User: What chemical problem does this site on the LytTR family transcriptional regulator from Bacteroidales pose for a helical minibinder?

Target, possibly a single domain: MNRNALKSPADVPVCRHTCDGIYIRHKDYFRKYLYSDLLWVKASGCYCDLYFRDKSRLTVAFPLAVVISRLPGDLFVRLHHSYVVSLYDIETFFGNTVRIAHQDFPIGPSYRAGFLARLNILSGGRPFFPDGSDDLATN

Starting binder: NFSSEYYDELMKDREIYEAFVEGFGNIEDEEEIERALEEFKKVLRREGMSEEEVERIIRAARRQFRELLRRLNQ

Structure prediction before any mutation:
């Protein structure tokens, strides 16, 4: 295959009718799920459970890496090898824990930097994590 | 035990990613799982994985997809 025939920026859609949600297959039809309704995703190896604001749950036959690739990076953040959460629904965070809709989620060590980089944190620069891995005041 | 982190590494390989999505995305019964696992095994071998590693991946995936079927049928 000749890779020189690959796209320019003009080949990428700017906006589509589905920019507020994702269509997920239900056997013989596709159903739209709004990003604003999706609170978190829990991984179980080869499959995931999507948890919505109305407390419903949808199980999909995809590992978390696949699901993440289809969610907007500006709306969701990965906290843990098993969890992706809605950035805009985070109520509080403390220790190695994030709280959303009265549920607590762990922050894995390798996900700390990516998580904190998404937040506007007003602080004096004191590290948040005990091991100093986050150095909030630097840079 | 196969965590999401291991799937993260597997999904970085484009051929493995595409094979996984195409093979398992519409599984409805155990026969489809076994057929998809056999095709996936071929892809893993083609991508250079040892037989020991392939068998570990396939065994874990089989267990996880059978659990998925139980959840979908409840």
């Amino acid at each position: 295959m000749n890779r020189n025939a690959l796209k320019s920026p003009a080949d990428v859609p700017v906006c589509r009718h589905t920019c507020d949600g994702i269509y997920i297959r239900h056997k013989d039809y596709f159903r739209k799920y709004l990003y604003s309704d999706l609170l978190w995703v829990k991984a179980s190896g080869c499959y995931c459970d999507l948890y919505f604001r109305d407390k419903s749950r949808l199980t999909v036959a995809f590992p978390l890496a696949v699901v993440i690739s289809r969610l907007p990076g500006d709306l969701f953040v990965r906290l843990h090898h098993s969890y992706v959460v809605s950035l805009y629904d985070i109520e509080t965070f403390f220790g190695n824990t994030v709280r959303i809709a009265h549920q607590d989620f762990p922050i894995g060590p390798s996900y700390r930097a990516g998580f904190l980089a998404r937040l506007n944190i007003l602080s004096g620069g004191r590290p948040f994590f005990p091991d100093g891995s986050d150095d909030l005041a630097t840079n | 035990n196969f965590s999401s982190e291991y799937y993260d590494e597997l999904m970085k390989d484009r051929e493995i990613y595409e094979a996984f999505v195409e093979g398992f995305g519409n599984i409805e019964d155990e026969e489809e799982i076994e057929r998809a696992l056999e095709e996936f095994k071929k892809v893993l071998r083609r991508e250079g994985m040892s037989e020991e590693e392939v068998e570990r991946i396939i065994r874990a995936a089989r267990r996880q997809f059978r659990e998925l079927l139980r959840r979908l049928n409840q």

Reply: The binder must cover a nonpolar stretch, including target C46, Y47, P63 and V66, while accommodating nearby charges such as D49, R57 and R78 and satisfying exposed backbone groups. All structures and outcomes here are computed predictions, not laboratory measurements. Each variant is compared with the parent, the best design so far.

User: What does Q64M in helix 4 do?

Reply: It is predicted to be very harmful. Binder Q64 lies against target G45 and C46 and hydrogen-bonds to the C46 backbone. Methionine cannot replace that amide bond, which may be why no reliable complex emerges.

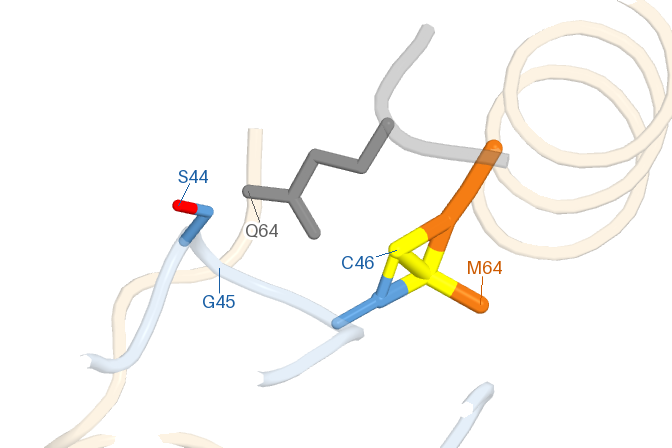
Q64M near target S44, G45 and C46, with the old side chain gray, the new one orange and target residues blue. Each close-up shows one of several predicted models, with close polar atoms joined by dashes; a bond that most other predictions lack is treated as absent in the text.

User: And Y17M in helix 2?

Reply: This substitution is predicted to be harmless, though no improvement, so the parent stays. Tyrosine rests on target V66 and hydrogen-bonds to S69, while methionine only grazes V66. That bond appears dispensable.

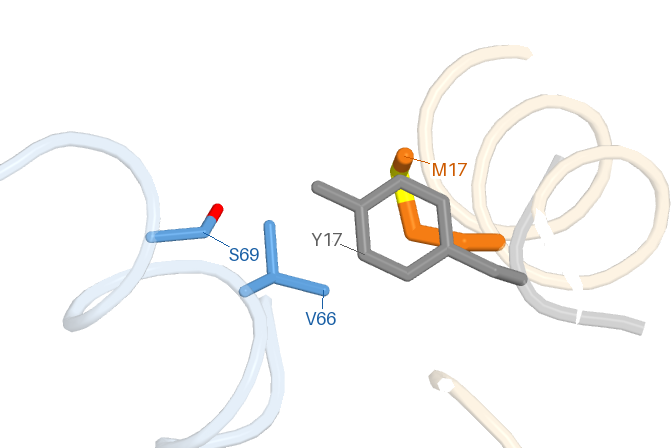
Y17M beside target V66 and S69.

User: What about F20L, also in helix 2?

Reply: The prediction is strongly harmful. The phenyl ring sits against target C46 and P63, and with leucine the binder finds no dependable placement. A branched side chain may fit poorly there.

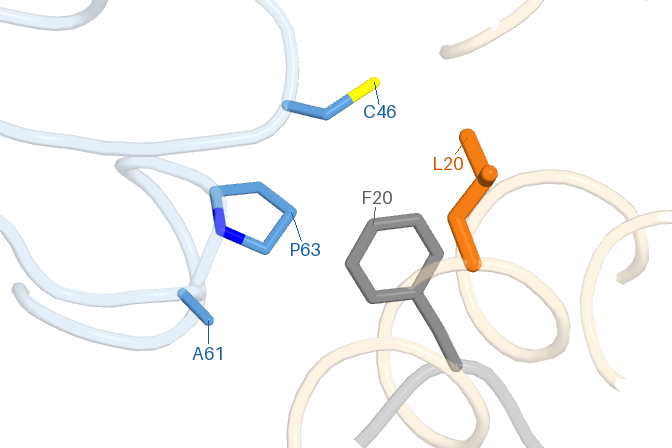
F20L with target C46, A61 and P63.

User: How do F20A and L68A fare together?

Reply: The pair is predicted to be helpful and becomes the parent. Binder A20 only brushes target F62 and V66, while A68 in helix 4 keeps Y47 but gives up target A61. Binder M11 leaves P63, but F24 now meets F62, I27 meets target A61, and G25 makes a backbone hydrogen bond to that alanine. Smaller side chains may let the binder settle differently, though neither substitution can be credited alone.

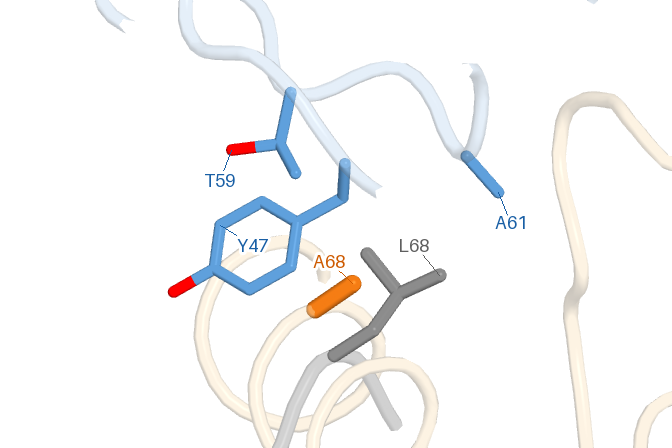
L68A with target Y47, T59 and A61.

User: What follows from S4N in helix 1 with F40Y in helix 3?

Reply: Together they are predicted to be very harmful. Binder S4 hydrogen-bonds to the target H81 backbone, and F40 has no consistent target contact. The variant lacks a credible bound arrangement, and either change could be responsible.

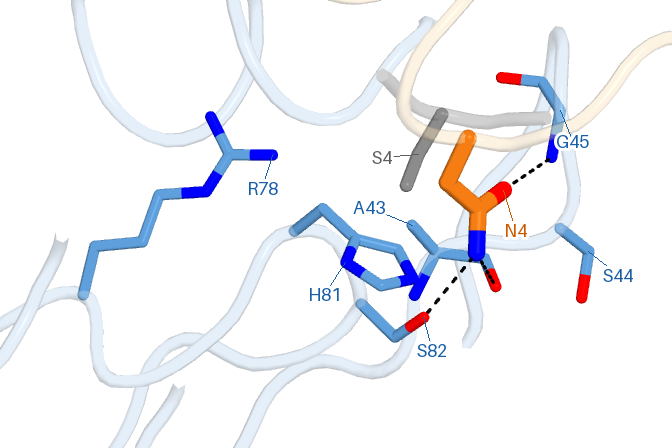
S4N among target A43, S44, G45, R78, H81 and S82.

User: How about A61M in the binder's helix 4?

Reply: It is predicted to be helpful and is carried forward. Alanine hardly reaches target C46, whereas methionine nestles against it. Better nonpolar coverage plausibly outweighs the lost contact between binder E28 and target K27.

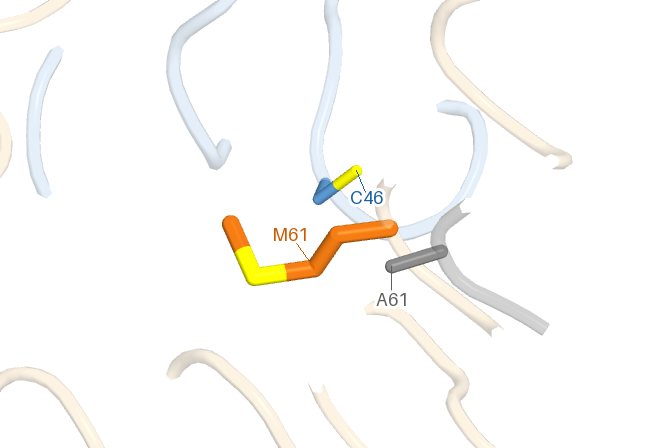
Binder A61M beside target C46.

User: What happens with Y17A plus the loop substitution I27M?

Reply: That combination is predicted to be severely harmful. In the parent, Y17 contacts target V66 and S69, and I27 lies across target Y47, T59, V60 and A61, with a backbone hydrogen bond to T59. No reliable complex remains. The earlier tolerance of methionine at 17 does not clear alanine, so the blame is unresolved.

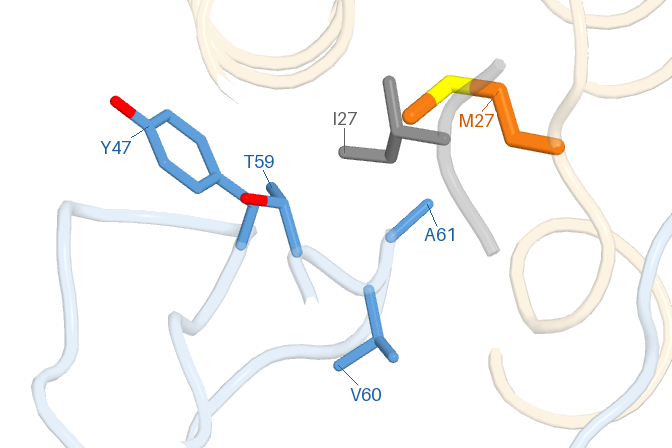
I27M, laid onto the parent's pose, with target Y47, T59, V60 and A61.

User: And R14L in helix 2?

Reply: This is predicted to be very harmful. Neither side chain touches the target consistently. Binder F2 and N26 gain contacts, while S4 loses its bond to target H81 and M11 leaves A65. The effect seems indirect, and the contacts do not reveal its cause.

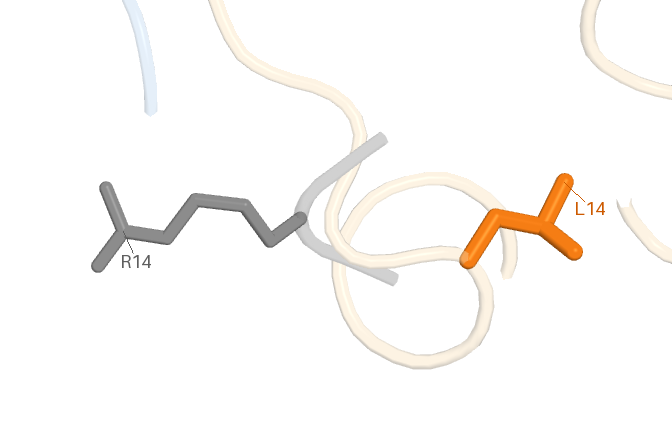
R14L, with the old binder laid onto the new pose and no target residue close enough to draw.

User: What does D8F do in helix 1?

Reply: The predicted effect is strongly harmful. Binder D8 forms a salt bridge with target R78. Phenylalanine removes the charge and adds bulk, either of which could explain why the binder no longer docks convincingly.

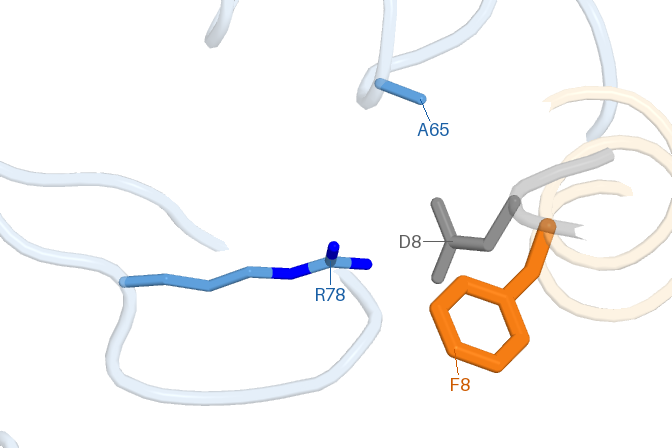
D8F, laid onto the parent's pose, near target A65 and R78.

User: How does M61R compare?

Reply: It is predicted to be very harmful. Methionine covers target C46, whereas arginine yields no trustworthy complex, probably because a charged group is costly to bury there.

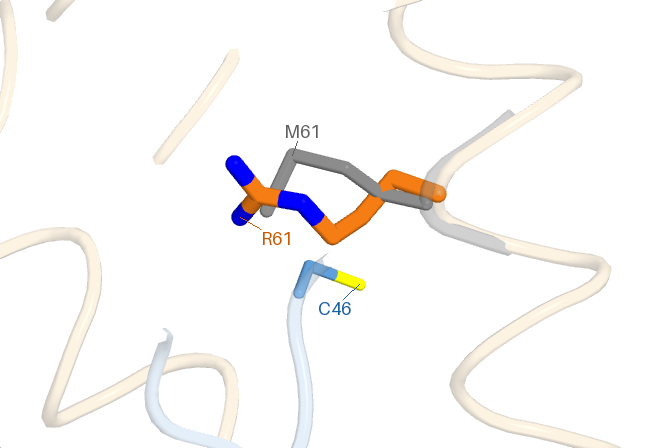
Binder M61R, laid onto the parent's pose, beside target C46.

User: What about A68I?

Reply: Isoleucine is predicted to be highly harmful. It keeps alanine's contact with target Y47 and adds T59, and binder F2 reaches C46, but S4 loses its bond to H81. The extra bulk may shift the binder, so added contacts need not mean a better fit.

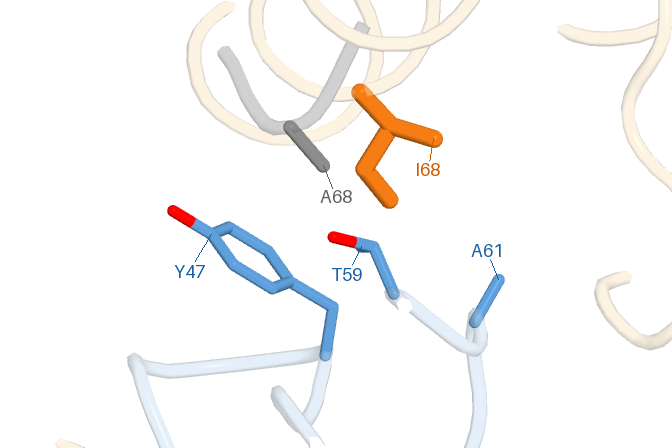
A68I with target Y47, T59 and A61.

User: And Y7E in helix 1?

Reply: This too is predicted to be very harmful. The tyrosine covers target G45, C46 and P63, and glutamate leaves no dependable placement. A carboxylate is presumably a poor replacement for a ring on this uncharged surface.

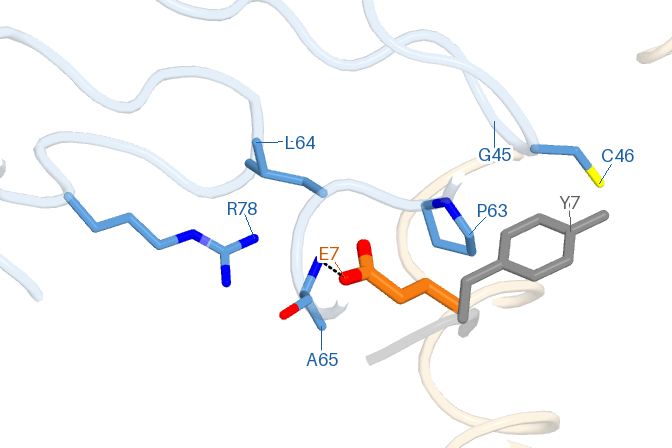
Y7E near target G45, C46, P63, L64, A65 and R78.

User: How does S4R fare?

Reply: The substitution is predicted to be strongly harmful. The parent's serine hydrogen-bonds to target R78 and the H81 backbone. Arginine keeps the latter bond and reaches A43, G45 and S82, but puts positive charge beside R78. Binder D8 loses its salt bridge, E5 leaves H81 and Y7 leaves G45, suggesting that repulsion and bulk disturb helix 1.

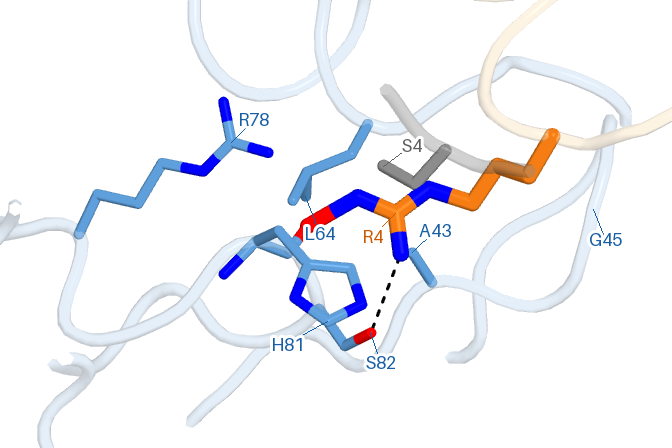
S4R among target A43, G45, L64, R78, H81 and S82.

User: And S4N by itself?

Reply: It is predicted to be helpful, giving a new parent. Asparagine trades serine's bonds for hydrogen bonds to target S82 and the backbone of A43 and G45, and rests against A43 and H81. A compact, neutral amide seems to suit this polar spot. Elsewhere, binder E28 regains K27 and Y17 loosens against S69. This casts suspicion on F40Y in the earlier pair, although that parent lacked M61.

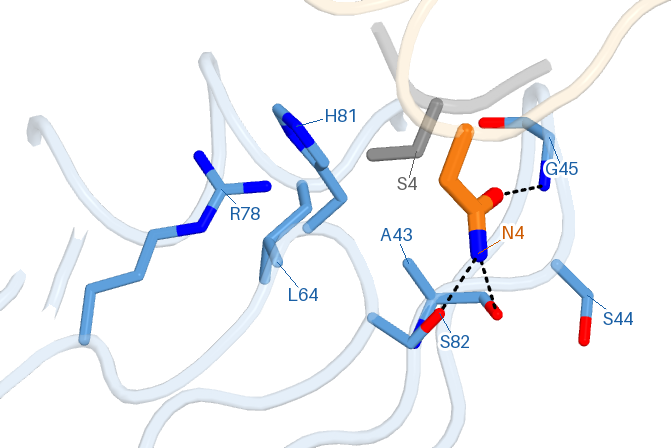
S4N among target A43, S44, G45, L64, R78, H81 and S82.

User: What does A19D in helix 2 do?

Reply: It is predicted to be very harmful. The alanine has no regular target partner, yet aspartate leaves no credible complex. Contacts do not explain this, though aspartate's poor helix propensity might contribute.

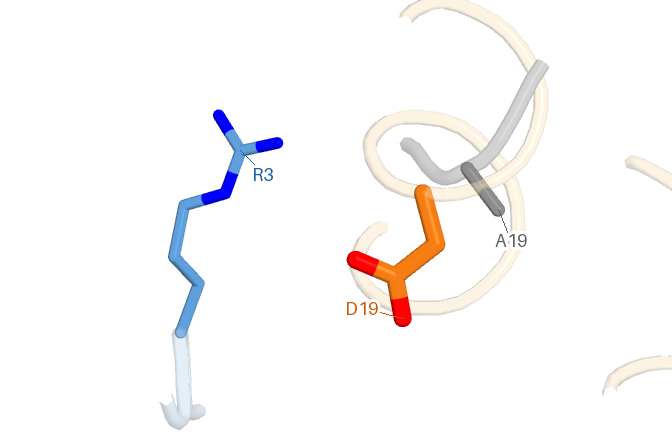
Binder A19D near target R3.

User: What about F24I with F40Y?

Reply: The two are predicted to be highly harmful. Binder F24 in helix 2 lies against target F62, while I24 only skims F62 and target A61. Y40 just grazes P63. Binder N26 moves from target R25 to H26, and D29 gains a salt bridge with K27. Losing the aromatic pairing could matter, but F40Y is again a suspect, and neither is isolated.

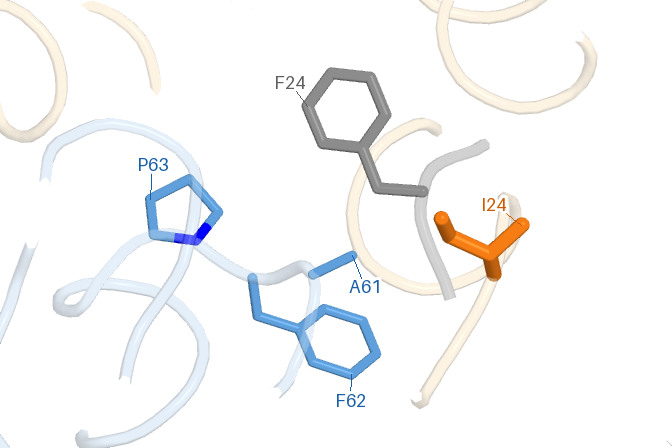
F24I with target A61, F62 and P63.

User: And E18A in helix 2?

Reply: It is predicted to be harmless, with no real gain, and the parent is retained. Neither residue engages the target consistently, so this charge seems unimportant.

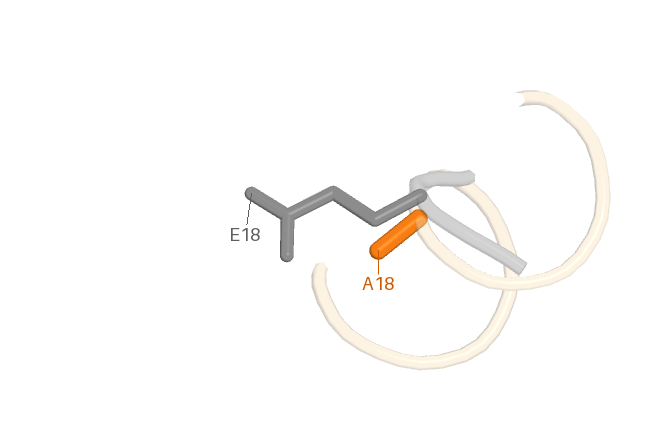
E18A, with no target residue close enough to draw.

User: How does A68T fare?

Reply: Threonine is predicted to be very harmful. Alanine sits against target Y47, whereas threonine only brushes Y47 and T59. Binder E67 also loses Y47, although Y7 and Y17 gain contacts with P63 and S69. Like isoleucine, threonine branches close to the backbone, which may suit this helical position poorly.

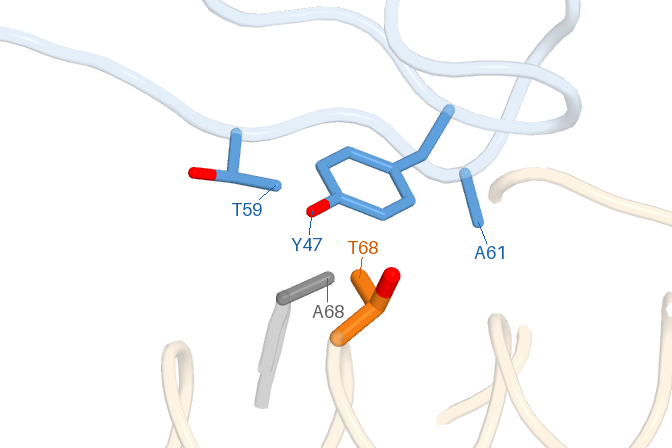
A68T with target Y47, T59 and A61.

User: Which design is best overall?

Reply: The one carrying S4N, F20A, A61M and L68A, which is predicted to be far better than the start and has a confidently modelled interface.

Final binder: NFSNEYYDELMKDREIYEAAVEGFGNIEDEEEIERALEEFKKVLRREGMSEEEVERIIRAMRRQFREALRRLNQ

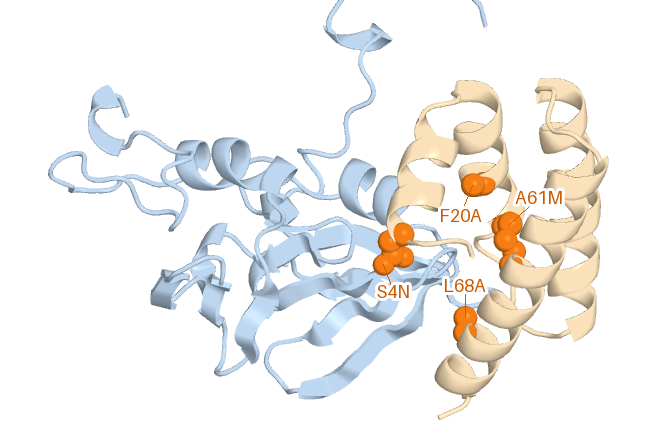
The final complex, with the target pale blue, the binder pale orange and side chains changed from the start as orange spheres.

User: What does this target want from a binder?

Reply: The predictions favor nonpolar cover around target C46, from binder Y7 and M61, with the Q64 amide bonding to its backbone. They favor a small neutral amide at binder position 4 and an acid at 8, opposite target R78. Alanine is favored at 68 against target Y47, introduced together with alanine at 20. Binder F24 and I27 cover target F62 and A61, though their individual importance is uncertain.

The predictions disfavor charge at binder positions 7 and 61, arginine at 4, leucine at 20, and isoleucine or threonine at 68. Methionine at 17 and alanine at 18 are tolerated, but R14L and A19D warn that positions without a steady target contact can still matter.